The target was a bacterial HIT domain-containing protein: MSPFSIHPQLRADCHLLGRFPRSHLLLHKNALIPWFILVPETDLTNLFELAPEPRRAVIEESASIARFITEELAFPRINFAAIGNLVPQLHLHLIGRRAGDPCWPLTVWGNLLENLSYPAERIKEWTAMLEKKCGLKPEAQGQDH

The starting design was a 63-residue minibinder: DDDDDRFVYLLLLALEPLDEYRKKNPDNKIIFILFDYNADDDDGDNSIEFIDSNGRIYYEVIR

Structure prediction before any mutation:
């Protein structure tokens, strides 16, 4: 009955790239570090509340993003994080890390003191790569439907 | 064959004790997890950390 919607704070902080069968894929707006966010289409607020089969499916979608980060963006480490008490909607962080990145060795939370915007061209390029390599269904931009 | 299944395998392995923890402690919610994964096939360099609603912190190295 209630349609699913992505929390306003996540929409404000991120570019919406598209969706997978279970989740929506967002890209955090700060381009200093590749910071993707998966939002599973659920009213549950904690990863551990998902039943084992849906949880595994969401983890496999997360793994597709992890492979994109490591293989296409060449960041050898992934920080996977789930935070159950900030934005109340369940969302999963997938963050590419490498020695010498702007907040190394600290986490991104509270430690990215500068902002860099993605060029629209980069967002289009990454969306196309995600569609081709990971099966992302891109978000329709500014059109009817 | 380098890390196609490794991220999924290690994360699922790391989450198994958390499921047991939740069954034994149904009033304690997990409020934070951080899985630090190294794709460079470096054994012993992956880790998981979690914090529950009582402020209890767990950390484990995963191979």
């Amino acid at each position: 009955m209630s349609p699913f919607s992505i929390h306003p704070q996540l929409r404000a902080d991120c570019h919406l790239l598209g969706r997978f069968p279970r989740s929506h894929l967002l890209l955090h707006k700060n381009a200093l570090i590749p910071w993707f966010i998966l939002v599973p289409e659920t009213d549950l607020t904690n990863l551990f509340e998902l039943a084992p089969e849906p949880r595994r499916a969401v983890i496999e979608e997360s793994a597709s993003i992890a492979r994109f980060i490591t293989e296409e963006l060449a960041f050898p480490r992934i920080n996977f994080a789930a935070i159950g008490n900030l934005v109340p909607q369940l969302h999963l962080h997938l963050i590419g890390r490498r020695a010498g990145d702007p907040c190394w060795p600290l986490t991104v939370w509270g430690n990215l003191l500068e902002n860099l915007s993605y060029p629209a061209e980069r967002i289009k390029e990454w969306t196309a790569m995600l569609e081709k390599k990971c099966g992302l269904k891109p978000e329709a931009q500014g059109q009817d439907h | 064959d380098d890390d196609d299944d490794r991220f999924v395998y290690l994360l699922l392995l790391a989450l198994e004790p958390l499921d047991e923890y939740r069954k034994k402690n149904p009033d304690n919610k997990i409020i934070f997890i951080l899985f630090d994964y190294n794709a460079d096939d470096d054994d012993g360099d992956n880790s998981i950390e979690f914090i529950d609603s009582n402020g209890r912190i767990y950390y484990e190295v995963i191979r």

The binder's first strand paired with the target's backbone from P76 to G84, passing R77 and N79. Its helix lay across a largely nonpolar surface formed by the target's F48, I59, A63, A66 and F80. All structures and binding effects here were predicted by a model, not measured. Mutated residues are always the binder's, and the partners named for them are the target's.

The first step was L11->Q + L34->M + A39->V. L11 had rested against I59 and F80, L34 against N79, and A39 against T70. In the model, the binder came out far worse at binding. M34 reached A81 and V39 traded T70 for P76, while the binder's L15 lost F48. Q11 kept the leucine's neighbours, so burying a polar amide among them was a plausible cost.

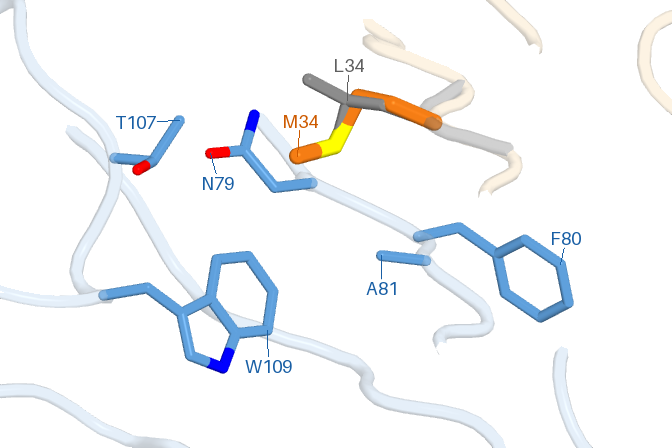
L34->M beside the target's N79, F80 and A81, with the old side chain gray, the new one orange and target residues blue. These views use one predicted model apiece and draw its polar contacts as dashes; some don't hold up in repeat predictions, and the text doesn't count them.

Next came D3->V + D4->Q + Y37->F. Neither aspartate had made steady contact, and Y37 had lain against I78, sharing a backbone hydrogen bond with it. The variant was predicted to outperform the start and became the parent sequence. V3 met R67, and Q4 lay along A63, S64 and R67, hydrogen-bonding to the latter two. F37 kept the tyrosine's contacts. Engaging the idle end of the helix probably helped, though losing the hydroxyl may have too.

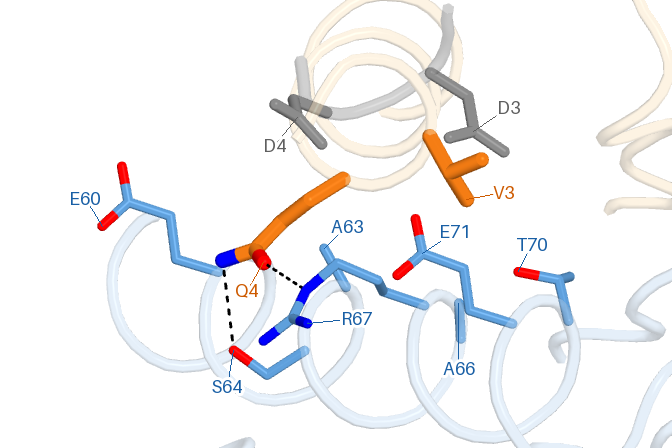
D4->Q and D3->V near the target's A63, S64 and R67.

In D19->E + I33->V + N38->S, D19 had touched F48 and formed a salt bridge with R55, I33 had touched F48, and N38 had leaned on R77. The mutations didn't change predicted binding. The R55 bridge went, V33 fell short of F48, and S38 only grazed R77. Those contacts seemed dispensable, and V33 still made its backbone bond to A82.

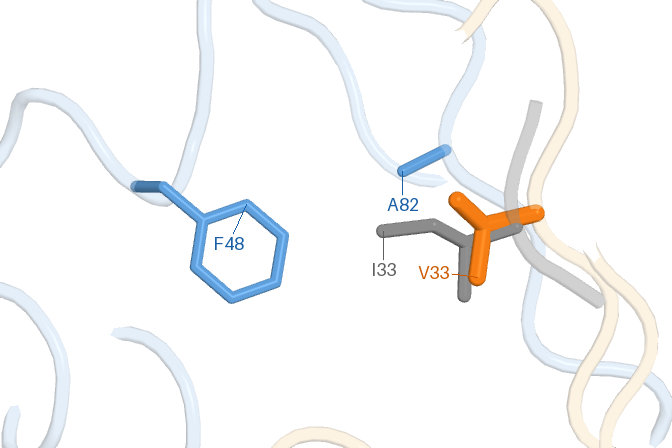
I33->V with the target's F48 and A82.

V8->A + F35->L + D45->S altered V8's contact with I59 and E60, F35's with F80, and D45's salt bridge to R77. Against the parent sequence, this variant lost on predicted affinity. A8 hardly reached the target, L35 still met F80, and S45 gave up the bridge. Shrinking two nonpolar side chains at once probably loosened the fit.

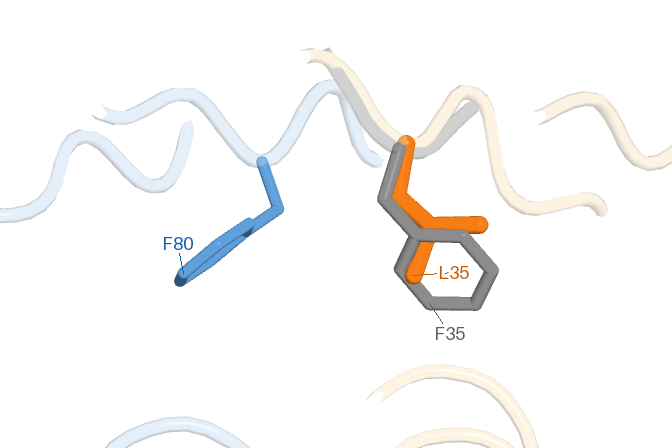
F35->L beside the target's F80.

The fifth step was Q4->K + I33->T + D36->S. Q4 had hydrogen-bonded to S64 and R67, I33 had touched F48, and D36 had paired with R77 and N79. The modelled binder was no better or worse. K4 kept the S64 bond despite sitting near R67's like charge, T33 lost F48 but held its backbone pairing, and S36 hydrogen-bonded to R77. A long side chain at position 4 apparently mattered more than its exact tip.

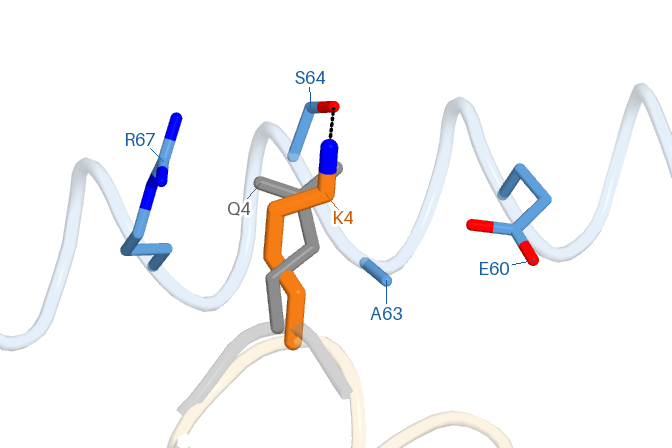
Q4->K among the target's A63, S64 and R67.

V8->I + N38->D + D45->S followed, where V8 had met I59 and E60, and both N38 and D45 had engaged R77. It was predicted to perform like the parent sequence. I8 extended to R56 and A63, and D38 formed a salt bridge with R77 as S45 lost one. The charge pairing had in effect moved, and the extra bulk brought no evident benefit.

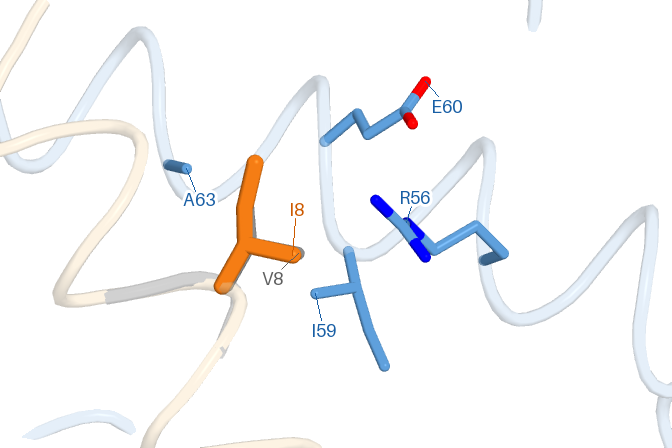
V8->I with the target's R56, I59, E60 and A63.

Then there was Q4->K + I31->V + D36->S. Q4 had bonded to S64 and R67, I31 had touched N85, and D36 had held R77 and N79. Computed binding did not shift. K4 and S36 again hydrogen-bonded to S64 and R77 respectively, and V31 lost N85 while keeping its backbone bond to G84. Position 31 seemed to contribute mainly through its backbone.

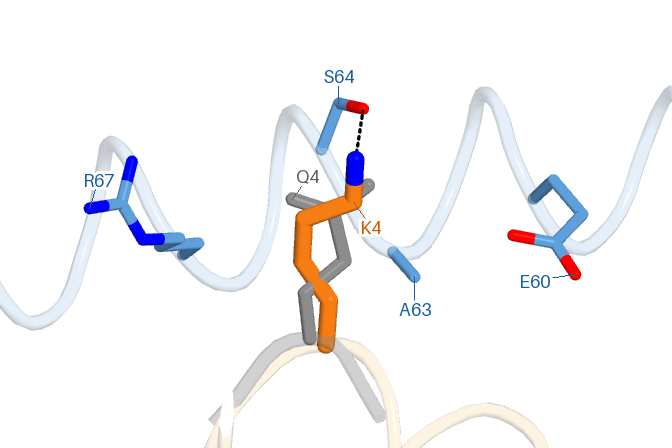
Q4->K near the target's E60, A63, S64 and R67.

L11->R + F37->G + N38->P replaced residues that had lain against I59 and F80, I78, and R77, respectively. This variant lost heavily on predicted affinity. The model could not place it reliably, so no new contacts could be read. Each mutation was suspect: arginine brought charge to a nonpolar patch, glycine favors strands poorly, and proline restricts the backbone and lacks an amide hydrogen.

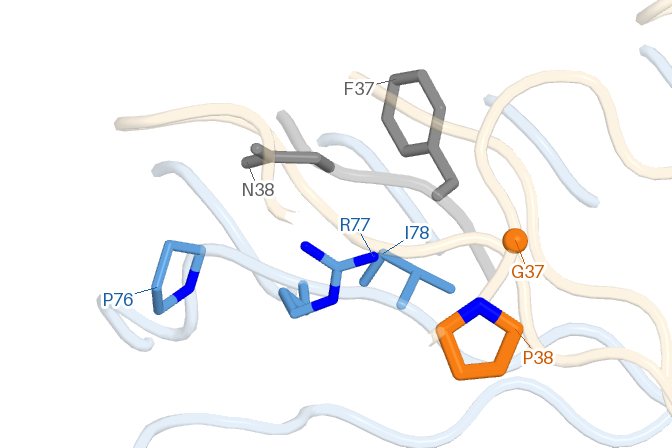
F37->G and N38->P, laid onto the earlier design's pose, with the target's P76, R77 and I78.

D36->Y + F37->D + N38->Y rewrote a stretch in which D36 had held R77 and N79, F37 had covered I78, and N38 had touched R77. The modelled binder was much worse at binding. Y36 took over the backbone bond to I78, D37 bridged to R77, and Y38 bonded to the backbone of P76. The strand had apparently slipped by one residue, perhaps because aspartate suited R77 better than the nonpolar I78. On the binder's helix, V3 and Q4 also loosened their hold.

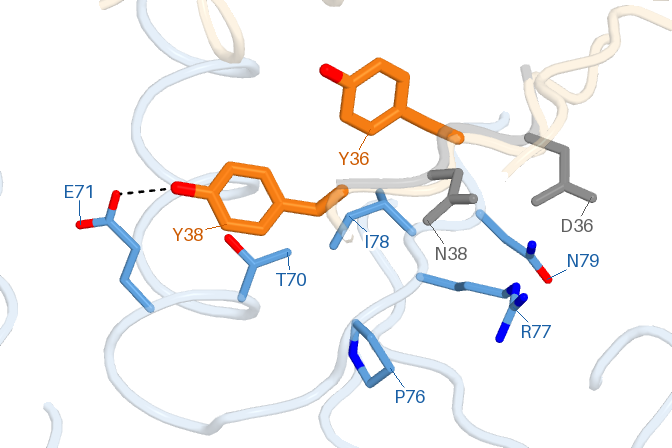
N38->Y and D36->Y along the target's P76, R77, I78 and N79.

The tenth step was V3->T + Q4->Y + I33->V. V3 had touched R67, Q4 had bonded to S64 and R67, and I33 had met F48. Predicted performance matched the parent sequence. T3 kept R67, and this time V33 kept F48. Y4 made no hydrogen bonds but spread across E60, A63, S64 and R67, so broader contact may have compensated.

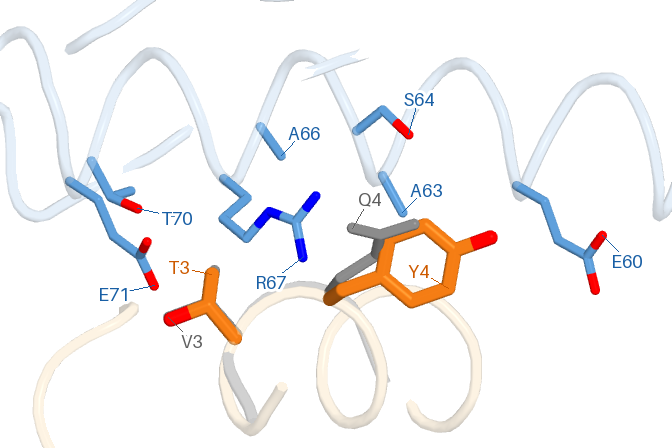
Q4->Y and V3->T by the target's E60, A63, S64 and R67.

In L34->Y + F35->A + D45->N, the old residues had touched N79, F80 and R77, in that order. The mutations badly hurt predicted binding. Y34 hydrogen-bonded to N79 and reached A81, T107 and W109, but A35 offered F80 only a methyl group, N45 scarcely met R77, and the binder's I31 lost its bond to G84. Since the D45 bridge had been lost harmlessly before, the missing ring at 35 or crowding at 34 seemed likelier causes.

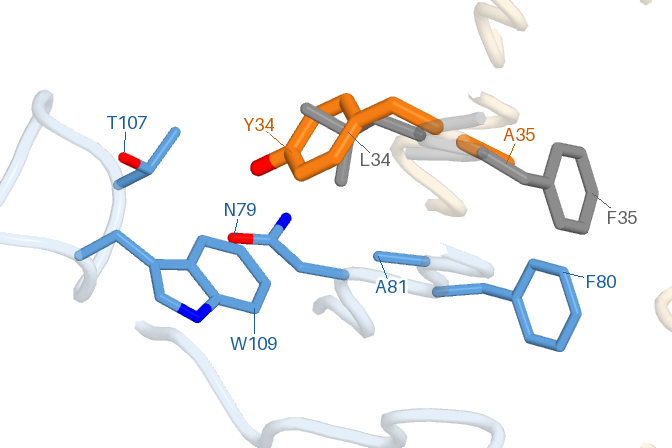
L34->Y and F35->A with the target's N79, F80, A81, T107 and W109.

V3->T + V8->I + I31->A changed residues that had met R67, I59 and E60, and N85, respectively. The variant tied with the parent sequence on computed affinity. T3 only brushed the target, I8 added A63, and A31 kept the backbone bond to G84. Position 31 again seemed to need little side chain.

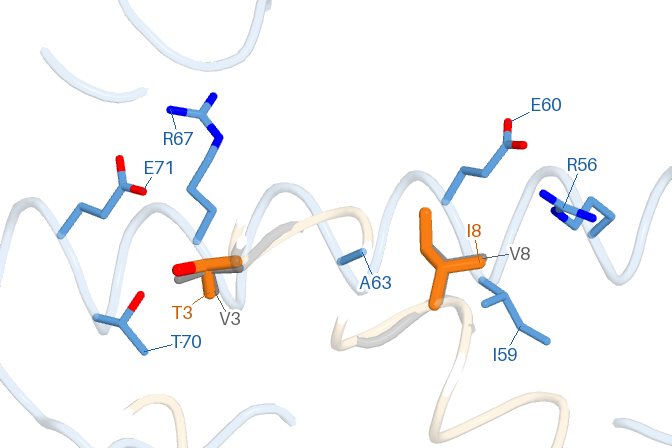
V8->I and V3->T near the target's I59, E60, A63 and R67.

Next was L12->W + F37->M + A39->D. L12 had touched R56, F37 had covered I78, and A39 had sat against T70. In the model, binding became far worse. W12 met I59, M37 kept its backbone bond but lost side-chain contact with I78, and D39 lay against T70 and P76. Uncovering I78 and confining a charge beside P76 were both plausible costs, as was the tryptophan's bulk.

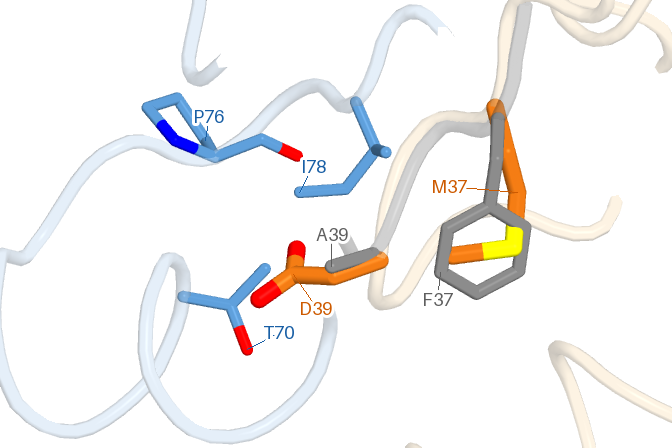
F37->M and A39->D with the target's T70, P76 and I78.

In F7->Y + I30->L + L34->A, F7 had nestled among S62, A63, A66, F80 and L94, I30's backbone had bonded to N46, and L34 had touched N79. The variant was predicted to fall far below the parent sequence. Y7 hydrogen-bonded to S62 but lost F80 and L94, L30 met F48, and A34 made only glancing contact. The binder's V8 also lost I59. The hydroxyl may have displaced the helix from a largely nonpolar pocket, though trimming L34 could also have contributed.

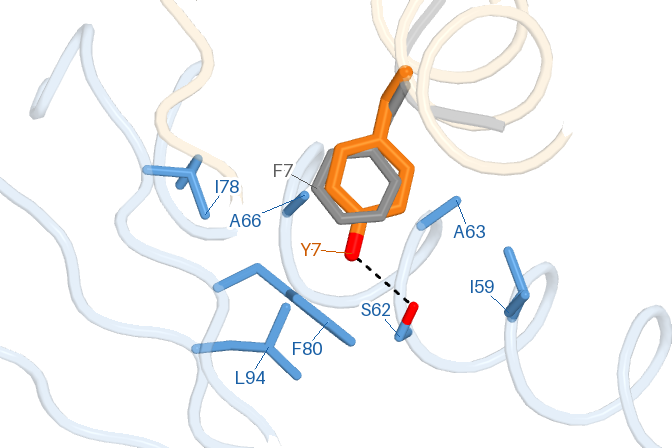
F7->Y among the target's S62, A63, A66, F80 and L94.

The fifteenth step was P17->I + L18->I + D36->N. P17 had had no steady partner, L18 had touched F48, and D36 had held R77 and N79. These mutations helped predicted binding, and the variant became the parent sequence. I17 stayed clear of the target, I18 kept F48, and N36 kept N79 without the salt bridge. The binder's L15 gained L47 and I59. Removing a proline may have let the helix seat better, but no mutation was tested alone.

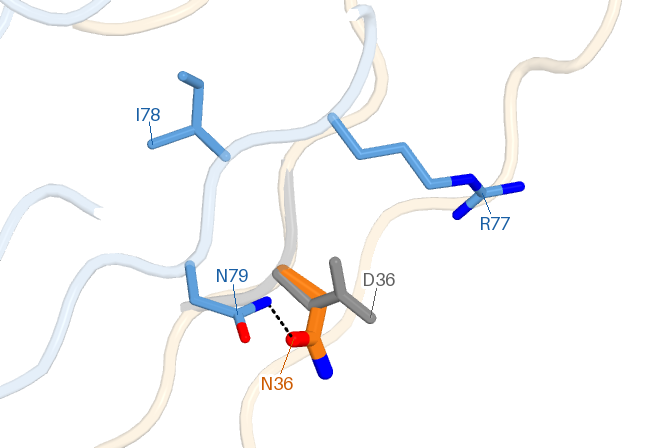
D36->N beside the target's R77, I78 and N79.

Q4->V + F7->L + I31->L followed. Q4 had lain along A63, S64 and R67, F7 had filled the pocket running from S62 to F80, and I31 had bonded to G84. Against the new parent sequence, predicted affinity fell sharply. V4 lost S64 and the hydrogen bond to R67, L7 touched only A63, and L31 kept its backbone bond. An underfilled pocket seemed the likeliest reason, perhaps compounded by the shorter residue at 4.

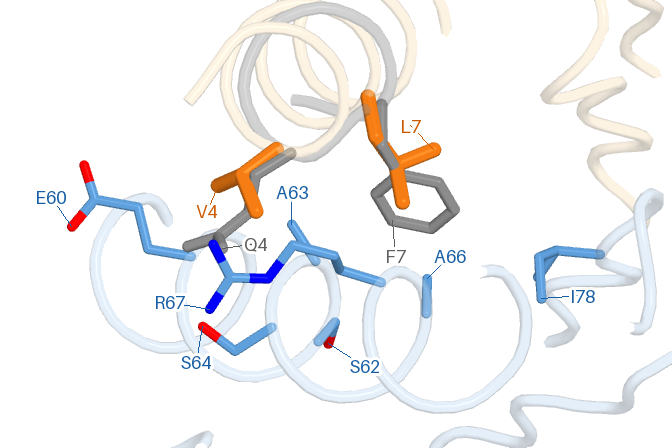
F7->L and Q4->V with the target's S62, A63, S64, A66 and R67.

In D40->E + D45->S + E49->T, D40 had grazed P76, D45 had bridged to R77, and E49 had had no steady partner. Modelled binding was neither better nor worse. E40 settled against P76, S45 nearly let go of R77, and T49 stayed away. These loop contacts appeared to count for little.

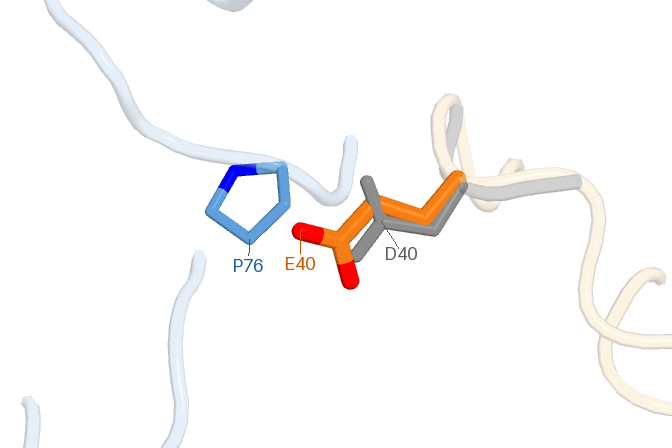
D40->E beside the target's P76.

L12->T + I31->V + E60->S involved L12, which had touched I59, I31, bonded to G84, and the binder's own E60, which had made no steady contact. The variant performed like the parent sequence in the prediction. T12 only skimmed I59, V31 kept its backbone bond, and S60 remained uninvolved. Position 12 was probably peripheral enough to accept a small polar residue.

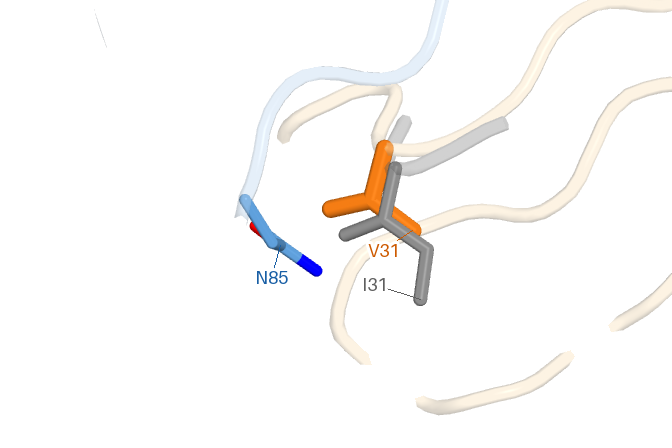
I31->V near the target's N85.

In I31->V + N38->D + I48->L, I31 had bonded to G84, N38 had leaned on R77, and I48 had lain away from the interface. Predicted binding was unchanged. V31 held G84, L48 found no partner, and D38 added a salt bridge to R77. Once more that bridge brought no net gain, perhaps because exposed charges are already well served by water.

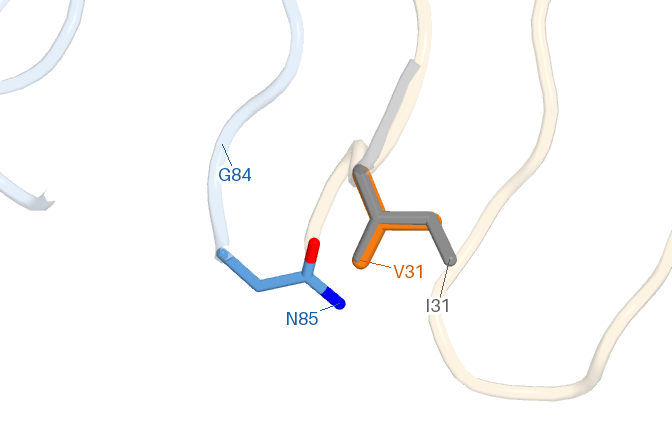
I31->V with the target's G84 and N85.

The best design carried D3->V + D4->Q + P17->I + L18->I + D36->N + Y37->F, and was predicted to bind better than the start, with a confidently modelled interface: DDVQDRFVYLLLLALEIIDEYRKKNPDNKIIFILFNFNADDDDGDNSIEFIDSNGRIYYEVIR

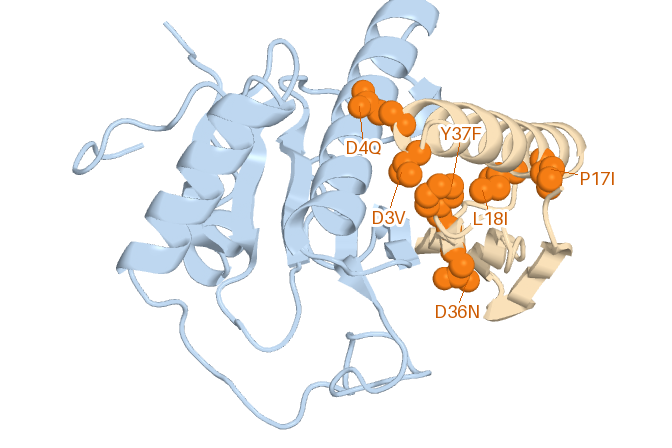
The whole final complex, with the target pale blue, the binder pale orange and side chains that differ from the start as orange spheres.

The predictions favored a binder strand paired in register with the target's P76 to G84, with phenylalanines at binder positions 35 and 37 covering the target's F80 and I78, leucine at 34 and a small alanine at 39. On the binder's helix they favored F7 in the pocket by the target's A63, A66 and F80, aliphatic residues at 8, 11, 15 and 18 against the target's I59 and F48, and a long side chain at 4 reaching the target's S64 and R67. The better helix also lacked proline at 17.

Binder positions 31 and 33 accepted smaller residues while their backbone bonds held, 36 and 38 accepted small polar ones, and individual salt bridges to the target's R55 or R77 were expendable. Although mutations always came in groups, the predictions argued against shrinking or hydroxylating the binder's F7, removing its rings at 35 or 37, putting polar or charged groups at 11, and breaking its strand with glycine or proline.